Q: The target is the ribonuclease P protein component from Blochmannia.

Target sequence: MNRKFLPKRARLLNLNEFIFVFQKPERVKTTGITLFSRSNRLGYPRIGLAISKKYVKYAHERNRIKRHIRETFRTCQHNLLAKDFVLTIRSKEIIYYKNKTLIQELEKLWYHHLC

Starting minibinder sequence: DDDIIAEELIGALMLLLDRVEREGTDEARQRLVAILKDLYESASSRPAEAMQRLARFARDLVRALEAYPGQPIAIIREAKVRLRELQQ

The predicted pose of the binder on its target:
Amino acid sequence: MNRKFLPKRARLLNLNEFIFVFQKPERVKTTGITLFSRSNRLGYPRIGLAISKKYVKYAHERNRIKRHIRETFRTCQHNLLAKDFVLTIRSKEIIYYKNKTLIQELEKLWYHHLC
Amino acid sequence: DDDIIAEELIGALMLLLDRVEREGTDEARQRLVAILKDLYESASSRPAEAMQRLARFARDLVRALEAYPGQPIAIIREAKVRLRELQQ
């Protein structure tokens, strides 16, 4: 049952879904990452990723970062509050994080939102 | 934070404009207008310049679409050019 990527229902893809979060967001920050969130009425969490070329120039680096974000979210999703999340990158330096460090920073963000 | 939010909303709006242009239906146009009104309300309440620019863009696009309901595709194509300018 485990898949190698996040299922579509758990993704924020449309502008109105992003607007929903940004109308009344809660914020949690780490160095270079901001996680916006807002409670939903779906009974399960969803995630939208916002990784700009401004901060992460190369597509393979954006894809690597997205993969780690999705994997940490997927692993803990059943323990997360039913919120819509938007994760943004605000630092060019994130590409130099070792995978373990990146995963640890992401897990700190998710810990704020466990059931 | 508002600069990052504006950037992401602009990107998502570009994708919505592309979809509405491809569908070309009145239902798609009506959904676009409704979403643009919500975008205006969200962005206009924020003091950041990037958000104020996005709010004006959304308001102007709604006004054009409502004033010329028979020309949505031409209006959308022009709006996409202006939207790319906001990304600077």
């Amino acid at each position: 049952m485990n898949r190698k990527f996040l299922p579509k229902r758990a993704r924020l893809l449309n502008l109105n879904e992003f607007i929903f979060v940004f109308q009344k967001p809660e914020r949690v920050k780490t160095t270079g990452i901001t996680l916006f969130s807002r409670s939903n009425r779906l009974g399960y969490p969803r995630i939208g990723l916002a990784i700009s070329k401004k901060y992460v120039k190369y597509a393979h680096e954006r894809n690597r970062i997205k993969r780690h974000i999705r994997e940490t979210f997927r692993t803990c999703q059943h323990n997360l509050l039913a919120k819509d999340f938007v994760l943004t990158i605000r630092s060019k330096e994130i590409i130099y994080y070792k995978n373990k460090t990146l995963i640890q920073e992401l897990e700190k963000l998710w810990y704020h939102h466990l059931c | 934070d508002d600069d990052i939010i504006a950037e992401e909303l602009i990107g998502a709006l570009m994708l919505l404009l592309d979809r509405v242009e491809r569908e070309g239906t009145d239902e798609a146009r009506q959904r676009l207008v409704a979403i643009l009104k919500d975008l205006y309300e969200s962005a206009s309440s924020r003091p950041a310049e990037a958000m104020q620019r996005l709010a004006r863009f959304a308001r102007d696009l709604v006004r054009a679409l409502e004033a010329y309901p028979g020309q949505p595709i031409a209006i959308i194509r022009e709006a996409k050019v202006r939207l790319r300018e906001l990304q600077q």

A: All structures and binding outcomes here are computed predictions, not measurements.

Q: What happens with D1W and L39I together?

A: The design ranks lower than the start. The binder's Asp1 originally forms salt bridges with target Arg27, Lys29 and Arg90, while its Leu39 rests against target Ile19. Tryptophan gives up the charge and isoleucine reshapes the side chain, but the new complex cannot be placed reliably, and neither change can be singled out.

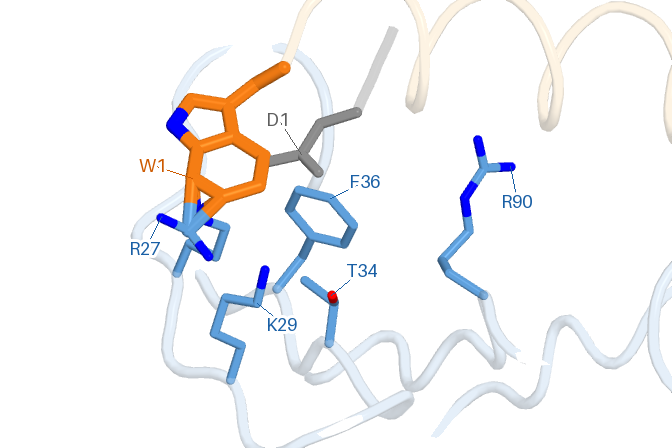
D1W is shown with the old side chain gray, the new one orange, and target Arg27, Lys29, Thr34, Phe36 and Arg90 blue. The close-ups each come from a single predicted structure, whose polar contacts are dashed; the description keeps to bonds found in a majority of the models.

Q: What about D38E, in helix 2?

A: It ranks higher and becomes the working design. Aspartate only grazes target Ile19, whereas glutamate lies against it, probably thanks to its extra methylene. Elsewhere, binder Ile4 gains contact with target Phe36, and binder Glu7 pairs with target Arg90.

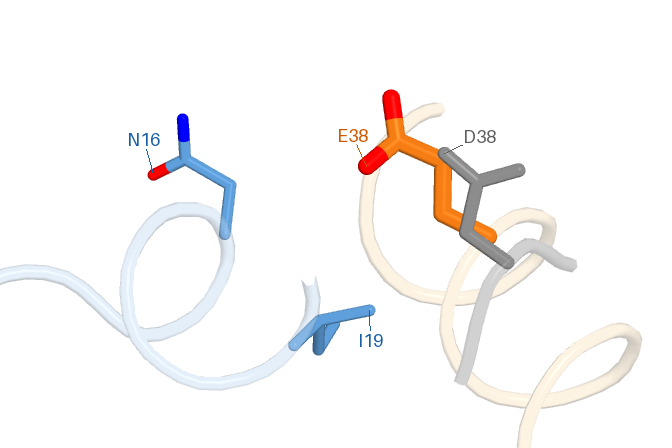
D38E is shown beside target Asn16 and Ile19.

Q: How does I5L fare in helix 1?

A: Far lower. Binder Ile5 sits against target Phe22 and Phe36, and leucine yields no dependable bound arrangement. Since both are hydrophobic and equal in size, this aromatic patch may prefer isoleucine's branching.

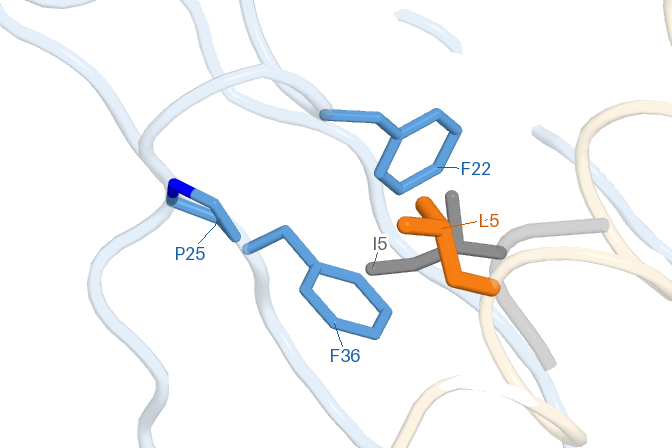
I5L appears with target Phe22, Pro25 and Phe36.

Q: And I5V combined with I35L?

A: That design also ranks far lower. Valine shortens the side chain facing the target's phenylalanines, while leucine replaces an isoleucine touching target Leu15 and Asn16. The resulting structure is too uncertain to show which contacts suffer.

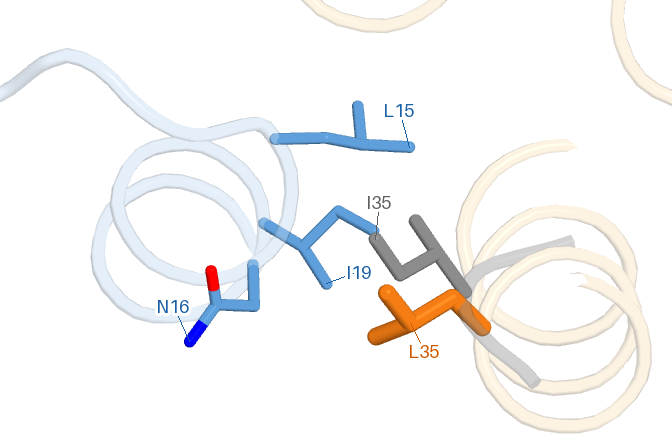
I35L is drawn with target Leu15, Asn16 and Ile19.

Q: What do L15R and S42L do?

A: They rank far higher, and both join D38E in the working design. Binder Leu15 has no consistent partner, but arginine there hydrogen-bonds to the backbone of target Leu13. In helix 2, binder Ser42 only brushes target Ile19 and Gln23, whereas leucine settles against both and Phe22, plausibly covering exposed hydrophobic surface. Binder Glu7 also trades its salt bridge for a hydrogen bond to target Ser52. Either change, or both, could drive the gain.

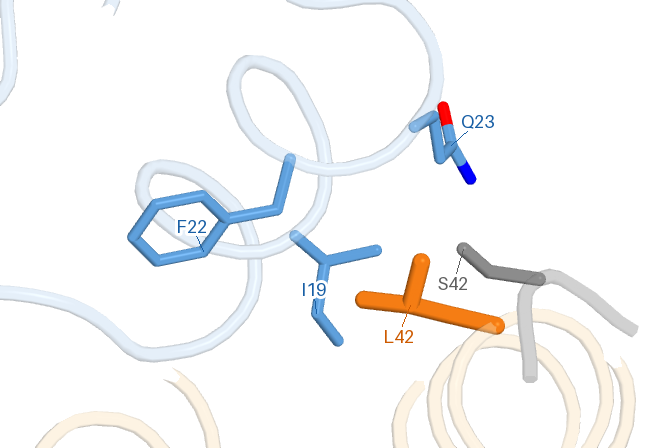
S42L is shown with target Ile19, Phe22 and Gln23.

Q: Where does I4R land?

A: It ranks lower than the working design. Binder Ile4, in helix 1, nestles against target Tyr55, Thr88 and Arg90. Arginine loses that packing and brings a positive charge near target Lys29 and Arg90, which probably repel it.

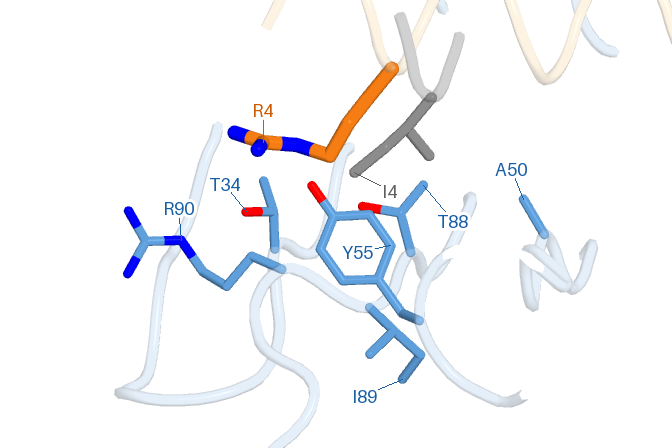
I4R appears among target Thr34, Ala50, Tyr55, Thr88, Ile89 and Arg90.

Q: Suppose E38V comes with L42N?

A: The pair ranks far lower. Valine makes contact with target Ile19, which binder Glu38 now only skims. However, the polar Asn42 keeps just Ile19, losing target Phe22 and Gln23, and the binder's Asp1 and Ile4 shed contacts too. Lost hydrophobic cover at position 42 is a likely cause, though it is not isolated.

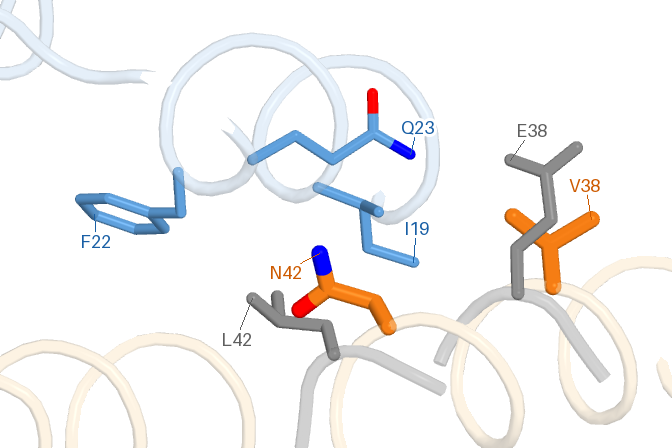
L42N and E38V are drawn with target Ile19, Phe22 and Gln23.

Q: What does the charge reversal R46E do?

A: It puts the design lower. Arg46, in a binder loop, lies near the like-charged target Arg27, so glutamate might seem a natural partner. Yet it forms no lasting contact, and the contacts leave the drop unexplained.

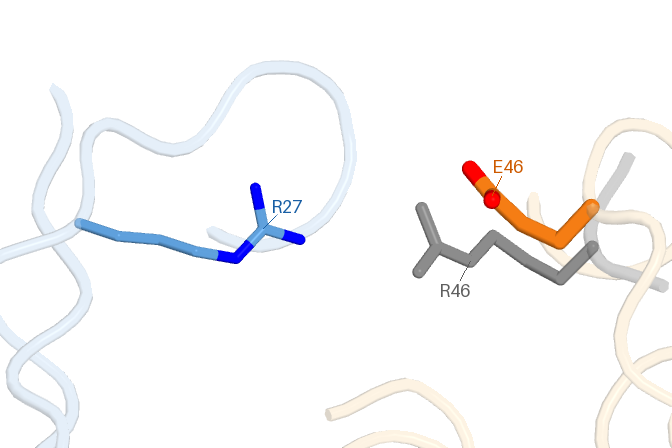
R46E is shown with target Arg27.

Q: How about L42M?

A: The ranking is about the same, and leucine stays. Methionine reaches the same target residues, Ile19, Phe22 and Gln23, although binder Leu9 loses touch with Phe22. Either sizeable hydrophobic side chain seems to serve.

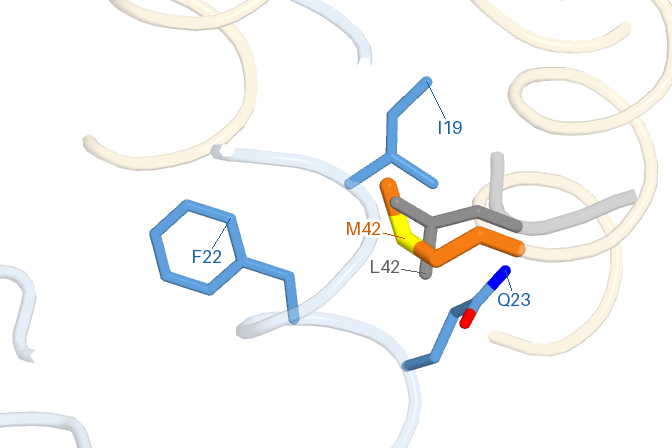
L42M appears beside target Ile19, Phe22 and Gln23.

Q: And L9V, in helix 1?

A: This design ranks lower. Binder Leu9 spans target Leu15, Phe18 and Phe22, while valine retains only Leu15, apparently too short to reach the rings. The salt bridge from binder Asp1 to target Lys29 also disappears.

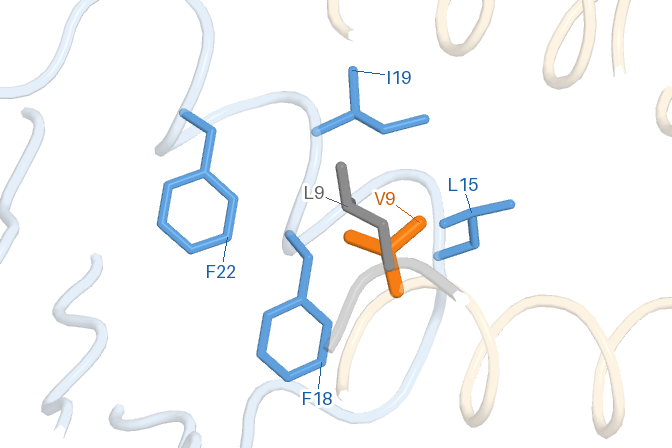
L9V is drawn with target Leu15, Phe18, Ile19 and Phe22.

Q: What comes of I5L plus L39Y?

A: A far lower ranking. Beforehand, binder Ile5 meets target Phe22 and Phe36, and binder Leu39 meets target Leu15 and Ile19. Afterward, there is no trustworthy placement to inspect. I5L alone produces a large drop in an earlier design, so it may suffice here, leaving tyrosine's effect unknown.

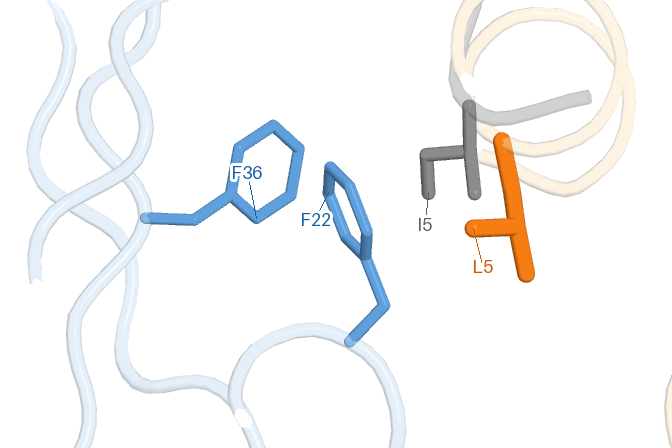
I5L is shown beside target Phe22 and Phe36.

Q: How does A12R compare?

A: It ranks higher and is carried into the working design. In helix 1, binder Ala12 touches only target Leu15. Arginine lies along target Leu13, Leu15 and Phe18 and hydrogen-bonds to the Leu13 backbone. Its long stem probably supplies hydrophobic contact while its tip finds a polar partner. Binder Glu7 also gains a hydrogen bond to the backbone of target Lys53, though binder Leu9 loses target Phe18.

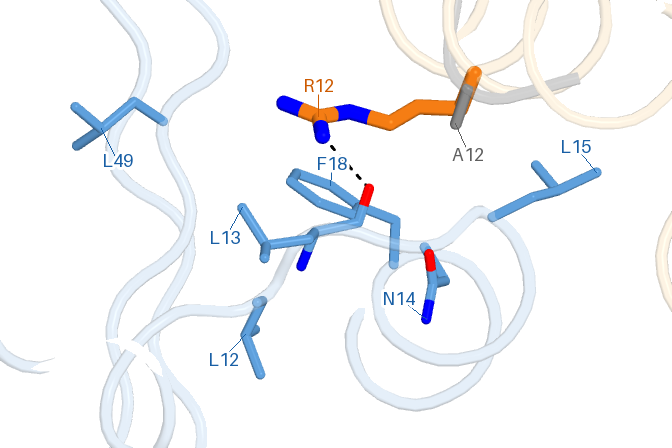
A12R appears among target Leu12, Leu13, Asn14, Leu15, Phe18 and Leu49.

Q: What about I35L by itself?

A: It ranks about level and is not kept. Leucine preserves the contacts with target Leu15 and Asn16 and adds Ile19. This tolerance suggests that I5V causes the earlier pair's fall, although the surrounding design now differs.

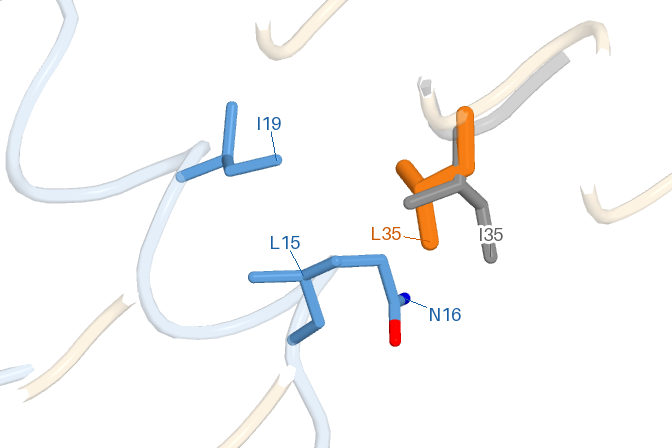
I35L is shown with target Leu15, Asn16 and Ile19.

Q: What follows from L13S?

A: The ranking hardly moves, and the working design stands. The binder's Leu13 leans on target Leu15, which serine scarcely reaches. That contact looks dispensable, perhaps because binder Leu9, Arg12 and Ile35 also cover the same residue.

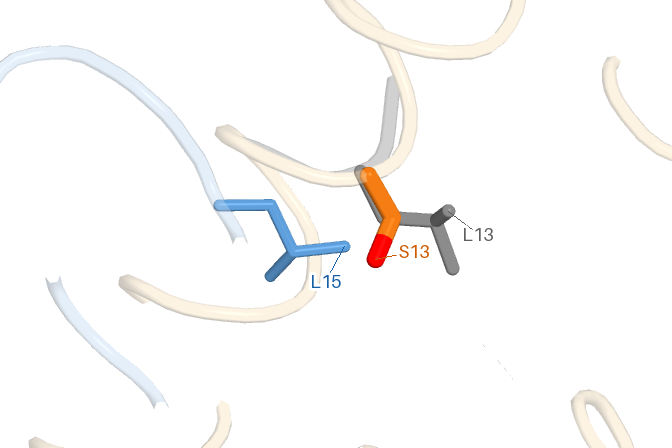
L13S is drawn beside target Leu15.

Q: And D1L, at the binder's N-terminus?

A: Roughly a tie, so aspartate remains. In the working design, Asp1 touches target Phe36 without the salt bridges it has at the start. Leucine keeps that contact and adds packing against target Arg90, suggesting that the negative charge is not essential here.

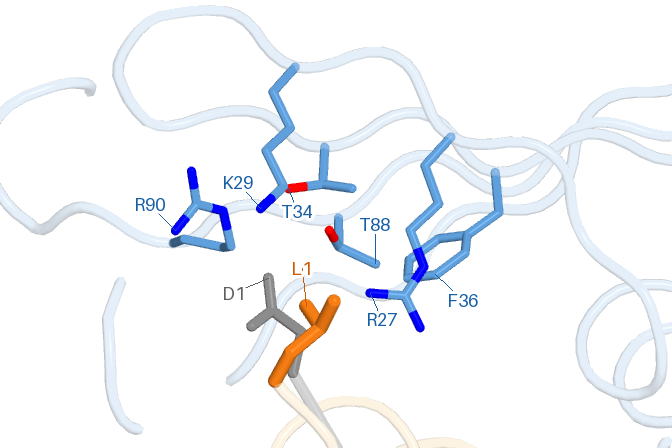
D1L appears with target Arg27, Lys29, Thr34, Phe36, Thr88 and Arg90.

Q: How does Q87E fare?

A: Its rank is essentially unchanged, and it is not adopted. Neither glutamine nor glutamate at this helix 4 position holds a contact with the target, which fits the neutral result.

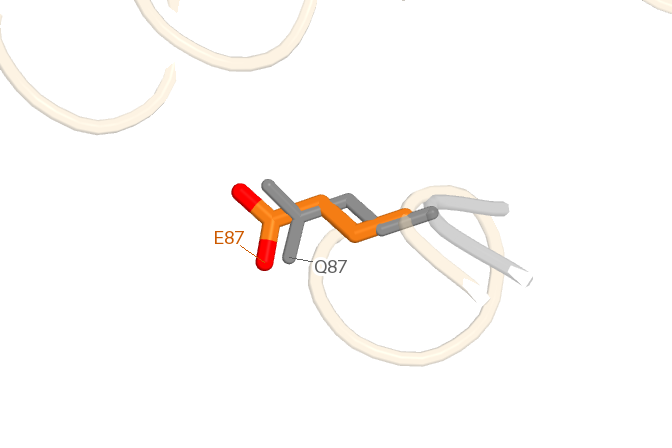
Q87E is shown with no target residue near enough to draw.

Q: What about L39V, in helix 2?

A: The design ranks lower. Binder Leu39 presses against target Ile19, while the shorter valine only grazes Ile19 and Leu15. On helix 1, binder Ile4 loses target Tyr55, and binder Glu7 loses its packing against target Ser52 and its hydrogen bond to Lys53. Leucine's reach may therefore help seat both helices.

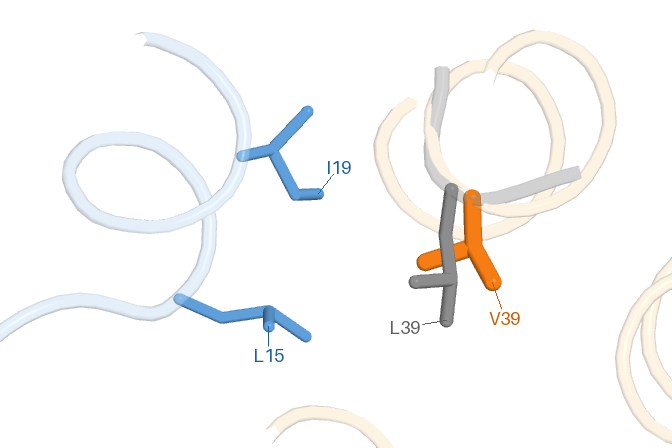
L39V is drawn with target Leu15 and Ile19.

Q: Which design is the best overall?

A: The one carrying A12R, L15R, D38E and S42L. It ranks far higher than the start, and its interface is predicted with confidence, although binder Arg15 and Glu38 are not among the steady contacts in that model.

Its sequence: DDDIIAEELIGRLMRLLDRVEREGTDEARQRLVAILKELYELASSRPAEAMQRLARFARDLVRALEAYPGQPIAIIREAKVRLRELQQ

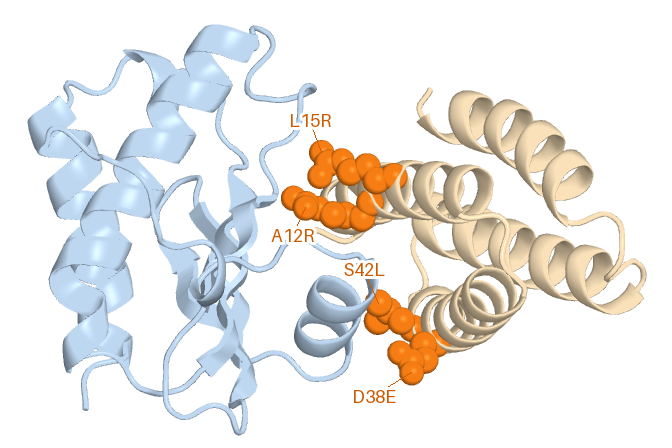
The whole final complex is shown with the target pale blue, the binder pale orange, and side chains that differ from the start as orange spheres.

Q: What does this target want from a binder?

A: The predictions favor hydrophobic cover over the target's Leu15, Phe18, Ile19, Phe22 and Phe36, supplied by binder helices 1 and 2. That means isoleucine at position 5, leucine's reach at 9 and 39, and leucine or methionine at 42, with Ile4 extending the packing toward target Tyr55, Thr88 and Arg90. They also favor arginine at 12, which combines packing with a backbone hydrogen bond, while binder Glu7 bonds to the target's loop at Ser52 and Lys53. Glutamate is preferred to aspartate at 38, and positions 1, 13, 35 and 87 each tolerate the single change tried.

The predictions argue against leucine at 5, shortening 9 or 39 to valine, arginine at 4 beside the target's positive charges, and glutamate at 46. Less certainly, since the evidence comes from paired changes, they also disfavor valine at 5 and small polar side chains at 42.